# Mutating a minibinder against CbiX

The target was the cobalamin biosynthesis protein CbiX from unclassified Betaproteobacteria, or possibly one domain of it.

Target sequence: MKEAIVLFAHGSREPGWARPFERIADALSKKLPKVQVRVAYLERMRPTLREAIDALAADGVGAIRVVPLFLGPGGHVKEDLPGLLHEHPGVNITIEPAIGEQGAVVEAIAAAIAADR

Starting minibinder, 69 residues: MSIEEVKREIERRFGPEFFEIMMRIVGQFPDEAIREEHIRILAGAPSPSDAILFLVLELMYDEERRARQ

Predicted complex (target, then binder):
Amino acid sequence: MKEAIVLFAHGSREPGWARPFERIADALSKKLPKVQVRVAYLERMRPTLREAIDALAADGVGAIRVVPLFLGPGGHVKEDLPGLLHEHPGVNITIEPAIGEQGAVVEAIAAAIAADR
Amino acid sequence: MSIEEVKREIERRFGPEFFEIMMRIVGQFPDEAIREEHIRILAGAPSPSDAILFLVLELMYDEERRARQ
Repeated sequence: MKEAIVLFAHGSREPGWARPFERIADALSKKLPKVQVRVAYLERMRPTLREAIDALAADGVGAIRVVPLFLGPGGHVKEDLPGLLHEHPGVNITIEPAIGEQGAVVEAIAAAIAADR
Repeated sequence: MSIEEVKREIERRFGPEFFEIMMRIVGQFPDEAIREEHIRILAGAPSPSDAILFLVLELMYDEERRARQ
């Protein structure tokens, strides 16, 4: 069964905004070479979450993990999920906790704020 | 738009507390051109939390890259 991960972020029209998210996607692809990794955006940038899931399903992916790249909970992903499941009944779509809930991410943010320059 | 005008816009949008946090993180980048690039990107950030996440991810990458050199 083909598997994919969609890294889901807020978008911005500013050039360079996507850079850290694409780096995460590249690193993840190297760690999981048999898993397709995509970055998707809530708005202002493409693909949207729906577009990314539609494309993966069309490519025969049967399991998709959505990982919100947010500090806060991914509430708006939960609002979109029922429609995505309805449109793709043969695809197992799951939403993981936002990366801001991971202790390592919290520690990195705290270290950056506390740094004395 | 000048970098000082961009900074004022960021502060107006996000408030002085988040602006100070953002500038503290930006100040950790090694040179002025890199700091200004990131400040200009922050002007389009969708929220203070997204801006901070963006900056931390960028800073972590920059520090890792420099450590490999």

The site on CbiX combined a largely nonpolar surface (Trp17, Pro20, Phe21, Ile24, Phe70 and Leu71) with a helical stretch from Ala108 to Ile113. Arg19 and Arg23 supplied positive charge, and the loop from His10 to Glu14 offered hydrogen bonding partners. The binder faced this site with helices 2, 3 and 4.

All structures and binding effects here were computed, and only experiments could confirm them. Each round mutated the working design, meaning the best one so far.

## Round 1: E37K, A45G, Y61F

With E37K, A45G and Y61F, predicted affinity fell sharply. Binder Glu37 had formed a salt bridge with target Arg19, and lysine put a like charge there instead. Gly45 lost most of alanine's packing against target Trp17, while Phe61 kept the contact with target Arg23 and added Ile24. Repulsion and lost packing were plausible causes, and the starting design stayed.

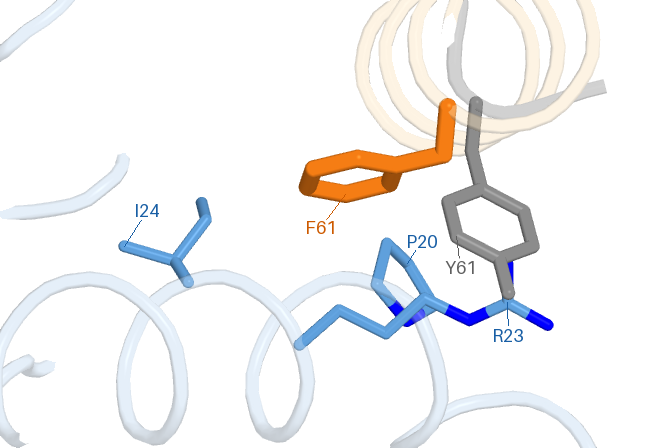
Y61F beside Pro20, Arg23 and Ile24, with the old side chain gray, the new one orange and target residues blue. Here and below, any dashes link polar atoms that lie close in one sampled model; the text follows the consensus of the predictions, so the two can differ.

## Round 2: E37D, D50M, F54G

The E37D, D50M and F54G variant was far inferior by the score and was dropped. It could not be placed reliably, leaving only the old contacts as clues. Binder Asp50 had rested against target His10 and Trp17, and Phe54 against Trp17 and Pro20. Glycine removed that ring and may have loosened helix 4, while the shorter Asp37 may have struggled to reach target Arg19.

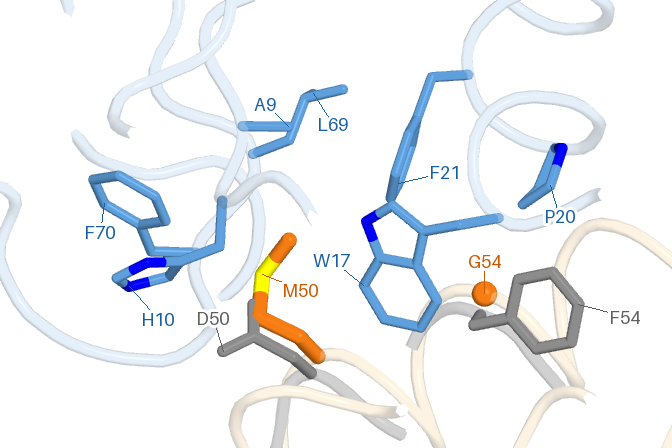
D50M and F54G near target His10, Trp17, Pro20 and Phe21.

## Round 3: I21V, D50I, E58K

I21V, D50I and E58K made the modelled interaction much weaker and were discarded. No dependable complex emerged. Binder Glu58 had paired with target Arg19 and Arg23, so charge reversal was a natural suspect. Shortening Ile21 against target Ile113 or replacing Asp50 could also have contributed.

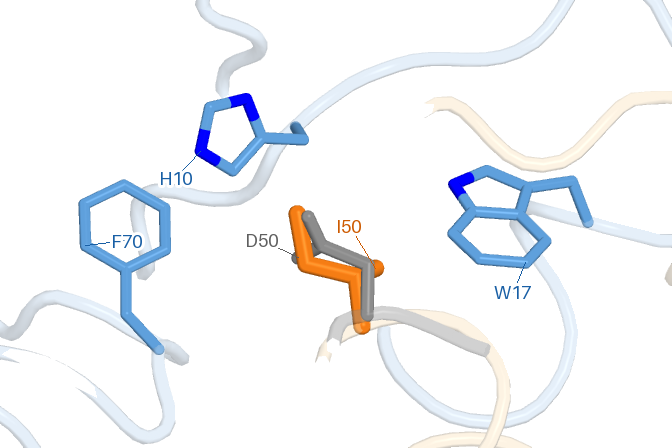
D50I overlaid on the earlier pose, with target His10, Trp17 and Phe70.

## Round 4: G44N, L53M, V56F

Carrying G44N, L53M and V56F, the binder was predicted to bind far more weakly, so the starting design remained. The new geometry was uncertain. Binder Leu53 had fitted against target Phe70, Leu71 and Ile99, and Val56 against Ala108 and Ile109, where phenylalanine may have been too bulky. Gly44 had made a backbone hydrogen bond to target Ser12.

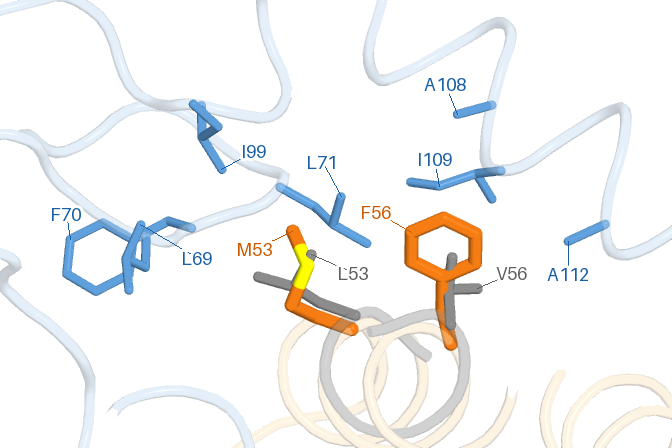
L53M and V56F among target Phe70, Leu71, Ile99, Ala108 and Ile109.

## Round 5: G44S, F54W, Y61A

After G44S, F54W and Y61A, predicted affinity rose, and this became the working design. Binder Trp54 preserved the packing against target Trp17 and Pro20 and added a hydrogen bond to the Trp17 backbone, something an indole NH can donate and a phenyl ring cannot. Ser44 kept the backbone bond to target Ser12, and Ala61 still touched target Arg23. Elsewhere, binder Arg24 gained a hydrogen bond to the backbone of target Ile113. Tryptophan was an attractive explanation, but its effect was not isolated.

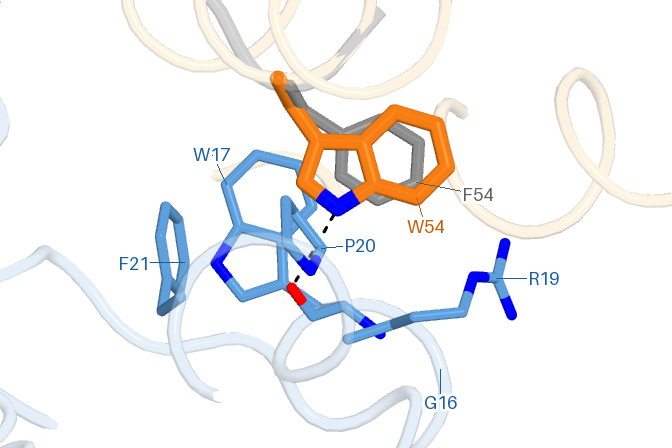
F54W next to target Trp17, Pro20 and Phe21.

## Round 6: W54K, E58P, M60G

W54K, E58P and M60G sent predicted affinity steeply down and were not kept. Although the variant had no trustworthy placement, it clearly lacked the ring that met target Trp17, the acid that paired with Arg19 and Arg23, and the side chain that touched Ala108. Proline and glycine probably also destabilized binder helix 4.

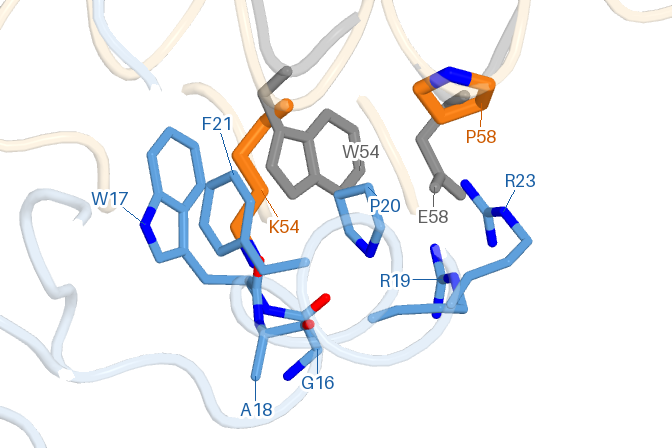
W54K and E58P overlaid on the earlier pose, near target Trp17, Arg19, Pro20 and Arg23.

## Round 7: R24Y, Q28I, H38E

The combination of R24Y, Q28I and H38E was far inferior by the score and was set aside. Binder Arg24 and Gln28 had hydrogen bonded to the target backbone at Ala112, Ile113 and Ala115. Their replacements reached only target Arg117, tyrosine just grazing it, and binder Ile21 and Ile25 lost their packing too. Glu38 did gain a salt bridge with target Arg19, but this apparently could not offset the loosening of helix 2.

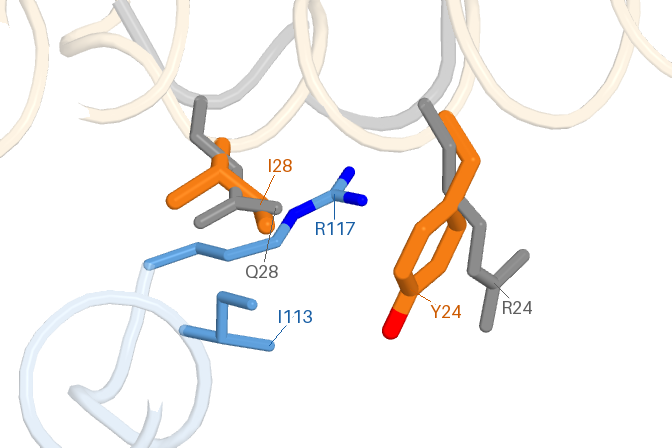
Q28I and R24Y near target Ile113 and Arg117, with the old binder laid onto the new pose.

## Round 8: H38R, L55A, M60R

With H38R, L55A and M60R, the modelled interaction got stronger, and all three entered the working design. The contacts did not explain why. Binder Arg60 lay against target Ala108 as methionine had, and position 55 had no lasting target contact before or after. Arg38 even brought a like charge close to target Arg19, which histidine had only brushed.

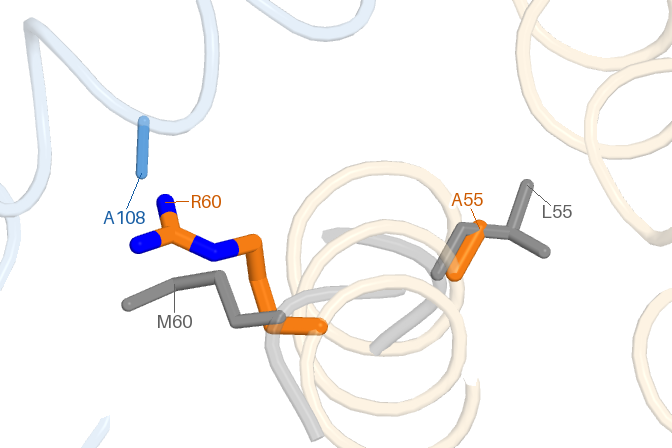
M60R and L55A, shown with target Ala108.

## Round 9: I25V, R38D, S49Y

I25V, R38D and S49Y gave a binder predicted to bind much more weakly, and none was retained. Its position on the target was unresolved. Tyrosine may have crowded the spot where binder Ser49 met target Leu71, and valine may have thinned the contact with target Ala112. Any attraction between Asp38 and target Arg19 did not rescue the set.

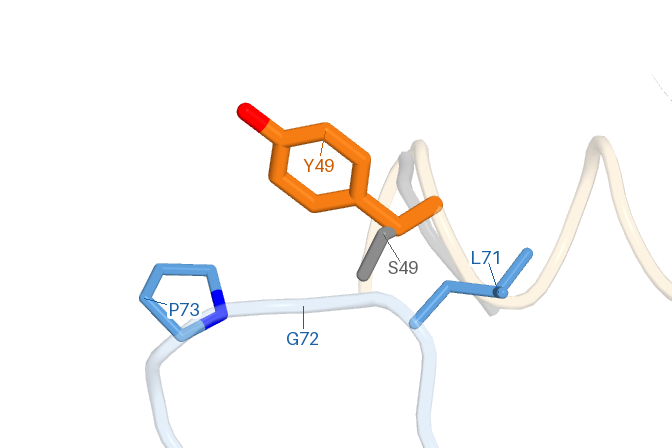
S49Y beside target Leu71, Gly72 and Pro73.

## Round 10: S44A, P46L, R60K

Following S44A, P46L and R60K, predicted affinity fell a long way, leaving the working design unchanged. Binder Pro46 had nestled against target His10 and Trp17, whereas leucine contacted Glu43 instead. Lys60 hardly reached target Ala108. These losses seemed to outweigh two additions: Ala44 touched target Glu14 while keeping its bond to Ser12, and binder Asp50 hydrogen bonded to target His10.

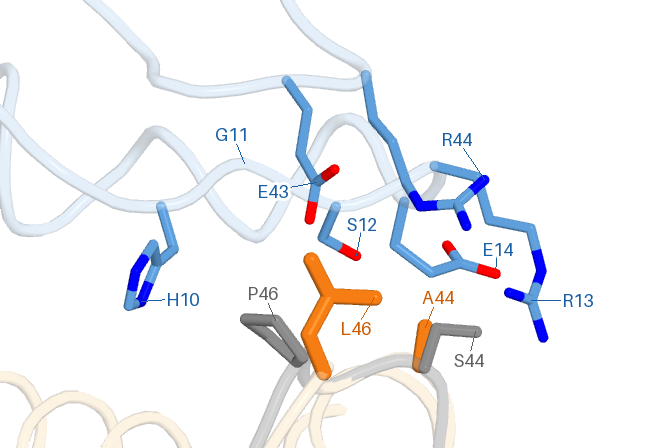
P46L and S44A near target His10, Ser12, Glu14 and Glu43.

## Round 11: P46R, W54M, R60V

P46R, W54M and R60V greatly weakened the modelled interaction and were rejected. The new contacts could not be read with confidence. Binder Pro46 and Trp54 had both leaned on target Trp17, so exchanging their rings for flexible chains probably cost packing. Valine at 60 was also a poorer helix former than arginine.

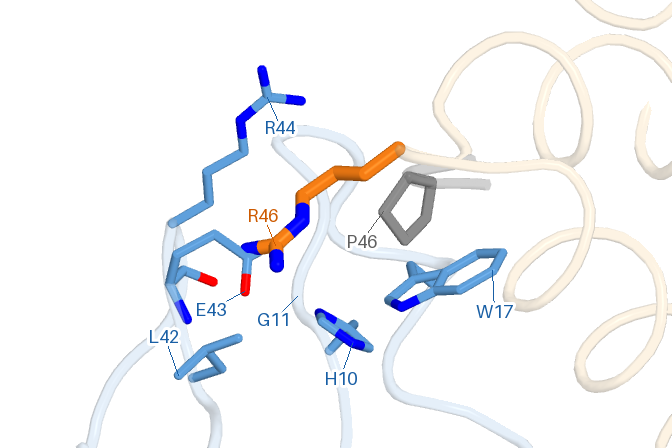
P46R overlaid on the earlier pose, with target His10, Trp17, Glu43 and Arg44.

## Round 12: R24P, E37A, W54F

The R24P, E37A and W54F variant proved far inferior by the score and went no further. It had no convincing docked arrangement. Proline removed the side chain that bonded to the target Ala115 backbone and may have distorted helix 2, while alanine could not pair with target Arg19. Phe54 had been accommodated in the starting design, so that reversion alone seemed an unlikely cause of the uncertain docking.

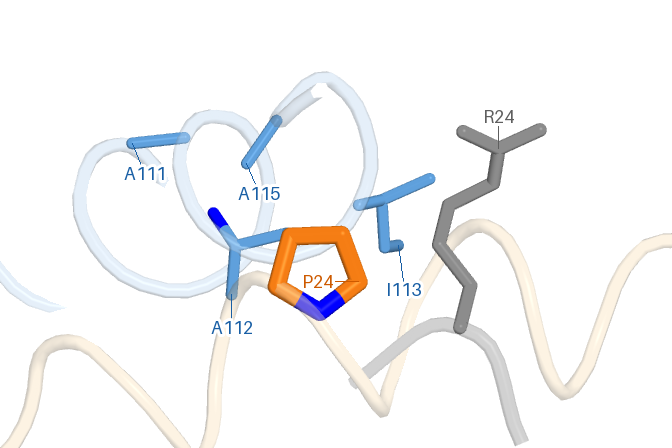
R24P overlaid on the earlier pose, beside target Ala112, Ile113 and Ala115.

## Round 13: M22L, S44N, E63Q

M22L, S44N and E63Q left predicted affinity about level, and the working design stood. Binder positions 22 and 63 made no persistent target contact. Asn44 retained the backbone bond to target Ser12 and added a hydrogen bond to Glu14, without evident net benefit. Its tolerance here suggested that the loss in round 4 came mainly from position 53 or 56.

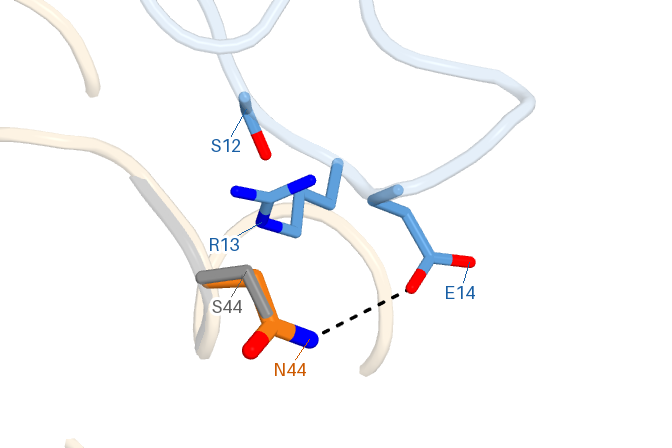
S44N alongside target Ser12, Arg13 and Glu14.

## Round 14: I21W, S49T, V56E

With I21W, S49T and V56E, the binder was predicted to bind far more weakly, and the set was dropped. No reliable binding geometry was found. Glu56 would have brought charge against nonpolar target Ala108 and Ile109, a likely penalty. The larger Trp21 and Thr49 might also have fitted poorly against target Ile113 and Leu71, respectively.

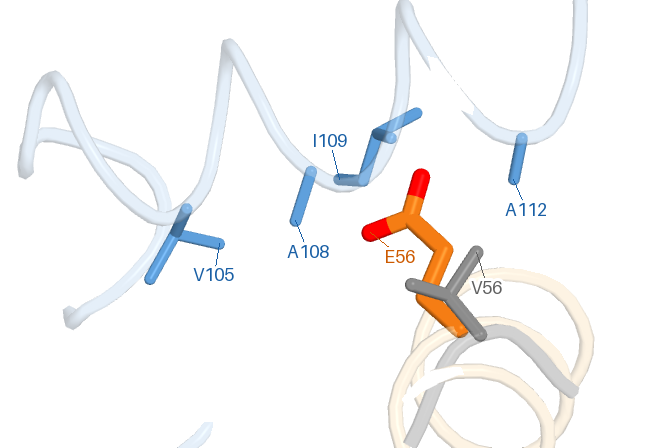
V56E overlaid on the earlier pose, among target Val105, Ala108, Ile109 and Ala112.

## Round 15: V6A, M22L, A51G

The V6A, M22L and A51G variant was superior by the score and became the working design. The interface offered no clear reason. Binder positions 6 and 22 did not steadily engage the target, and position 51 only skimmed target Trp17 as either residue. A subtle adjustment within the binder's own fold was one possibility.

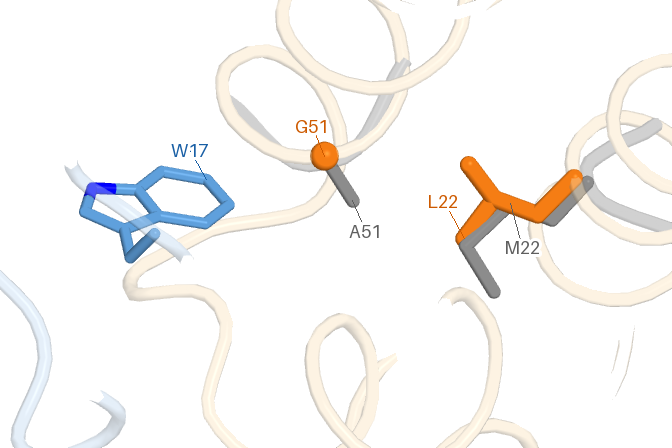
A51G and M22L, shown with target Trp17.

## Round 16: G27Q, E58W, R60M

G27Q, E58W and R60M produced a large fall in predicted affinity and were not adopted. The complex was too uncertain to interpret, but tryptophan could not replace binder Glu58's salt bridges to target Arg19 and Arg23. That seemed the likeliest cause, since Gly27 had scarcely met target Arg117 and Met60 had fitted earlier designs.

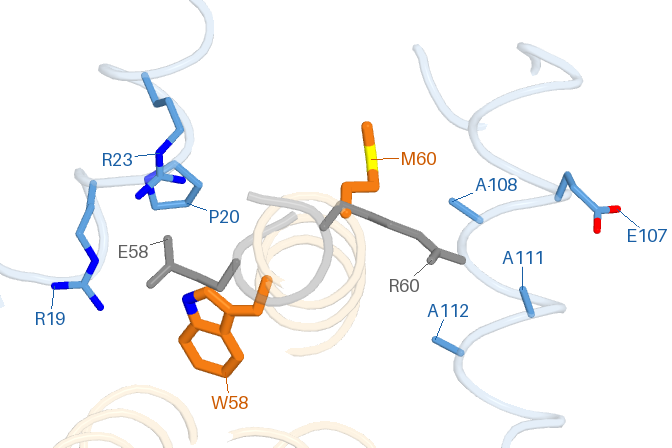
E58W and R60M overlaid on the earlier pose, near target Arg19, Arg23 and Ala108.

## Round 17: R38M, D50Y, V56I

After R38M, D50Y and V56I, the modelled interaction became much weaker, so the working design was kept. The variant's placement was doubtful. Tyrosine may have overfilled the space binder Asp50 occupied against target His10 and Trp17, and isoleucine added bulk facing Ala108 and Ile109. Removing the like charge near target Arg19 did not compensate.

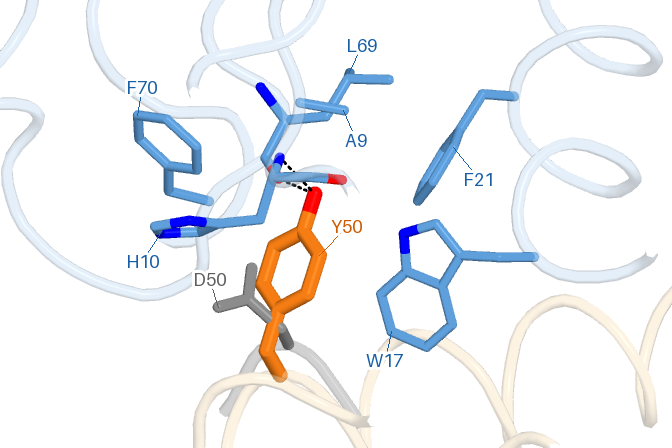
D50Y among target His10, Trp17, Phe21 and Phe70.

## The resulting design

The best design came from round 15 and was predicted to bind far more tightly than the start. It carried V6A, M22L, H38R, G44S, A51G, F54W, L55A, M60R and Y61A, and its interface was modelled with confidence.

Final sequence: MSIEEAKREIERRFGPEFFEILMRIVGQFPDEAIREERIRILASAPSPSDGILWAVLELRADEERRARQ

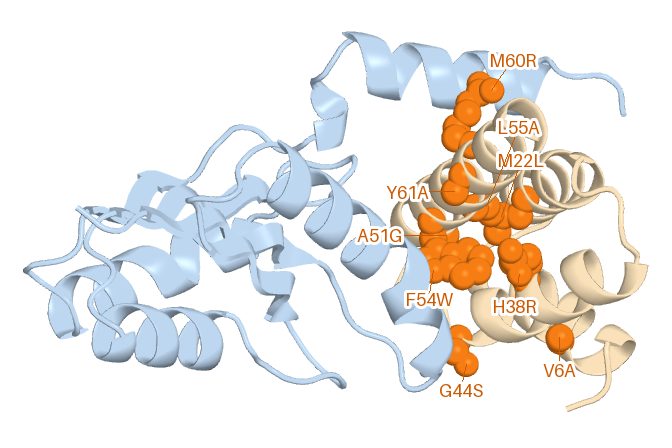
The final complex, with the target pale blue, the binder pale orange and side chains that differ from the start as orange spheres.

## What CbiX wanted from a binder

The predictions favored close packing around target Trp17, supplied by binder Ile41, Ala45, Pro46, a compact Asp50 and an aromatic residue at 54, where tryptophan also bonded to the target backbone. Along helix 4, they favored small Ser49 against target Leu71 and moderately sized aliphatic side chains nearby: Leu53 against target Phe70 and Leu71, Val56 against target Ala108 and Ile109, and Leu57 against target Pro20, Phe21 and Ile24.

Around that core, the preferred designs kept glutamates at binder positions 37 and 58 facing the target's arginines. Helix 2 held target Ala112 to Ala115 through nonpolar Ile21 and Ile25 and the hydrogen bond donors Arg24 and Gln28. Binder position 44 bonded to target Ser12 through its backbone and accepted serine or asparagine.

The predictions argued against losing those glutamates or donors, adding bulk at binder positions 49, 50 or 56, burying charge at 56, and putting proline into the contacting helices. Because mutations always came in groups, each of these preferences remained an inference.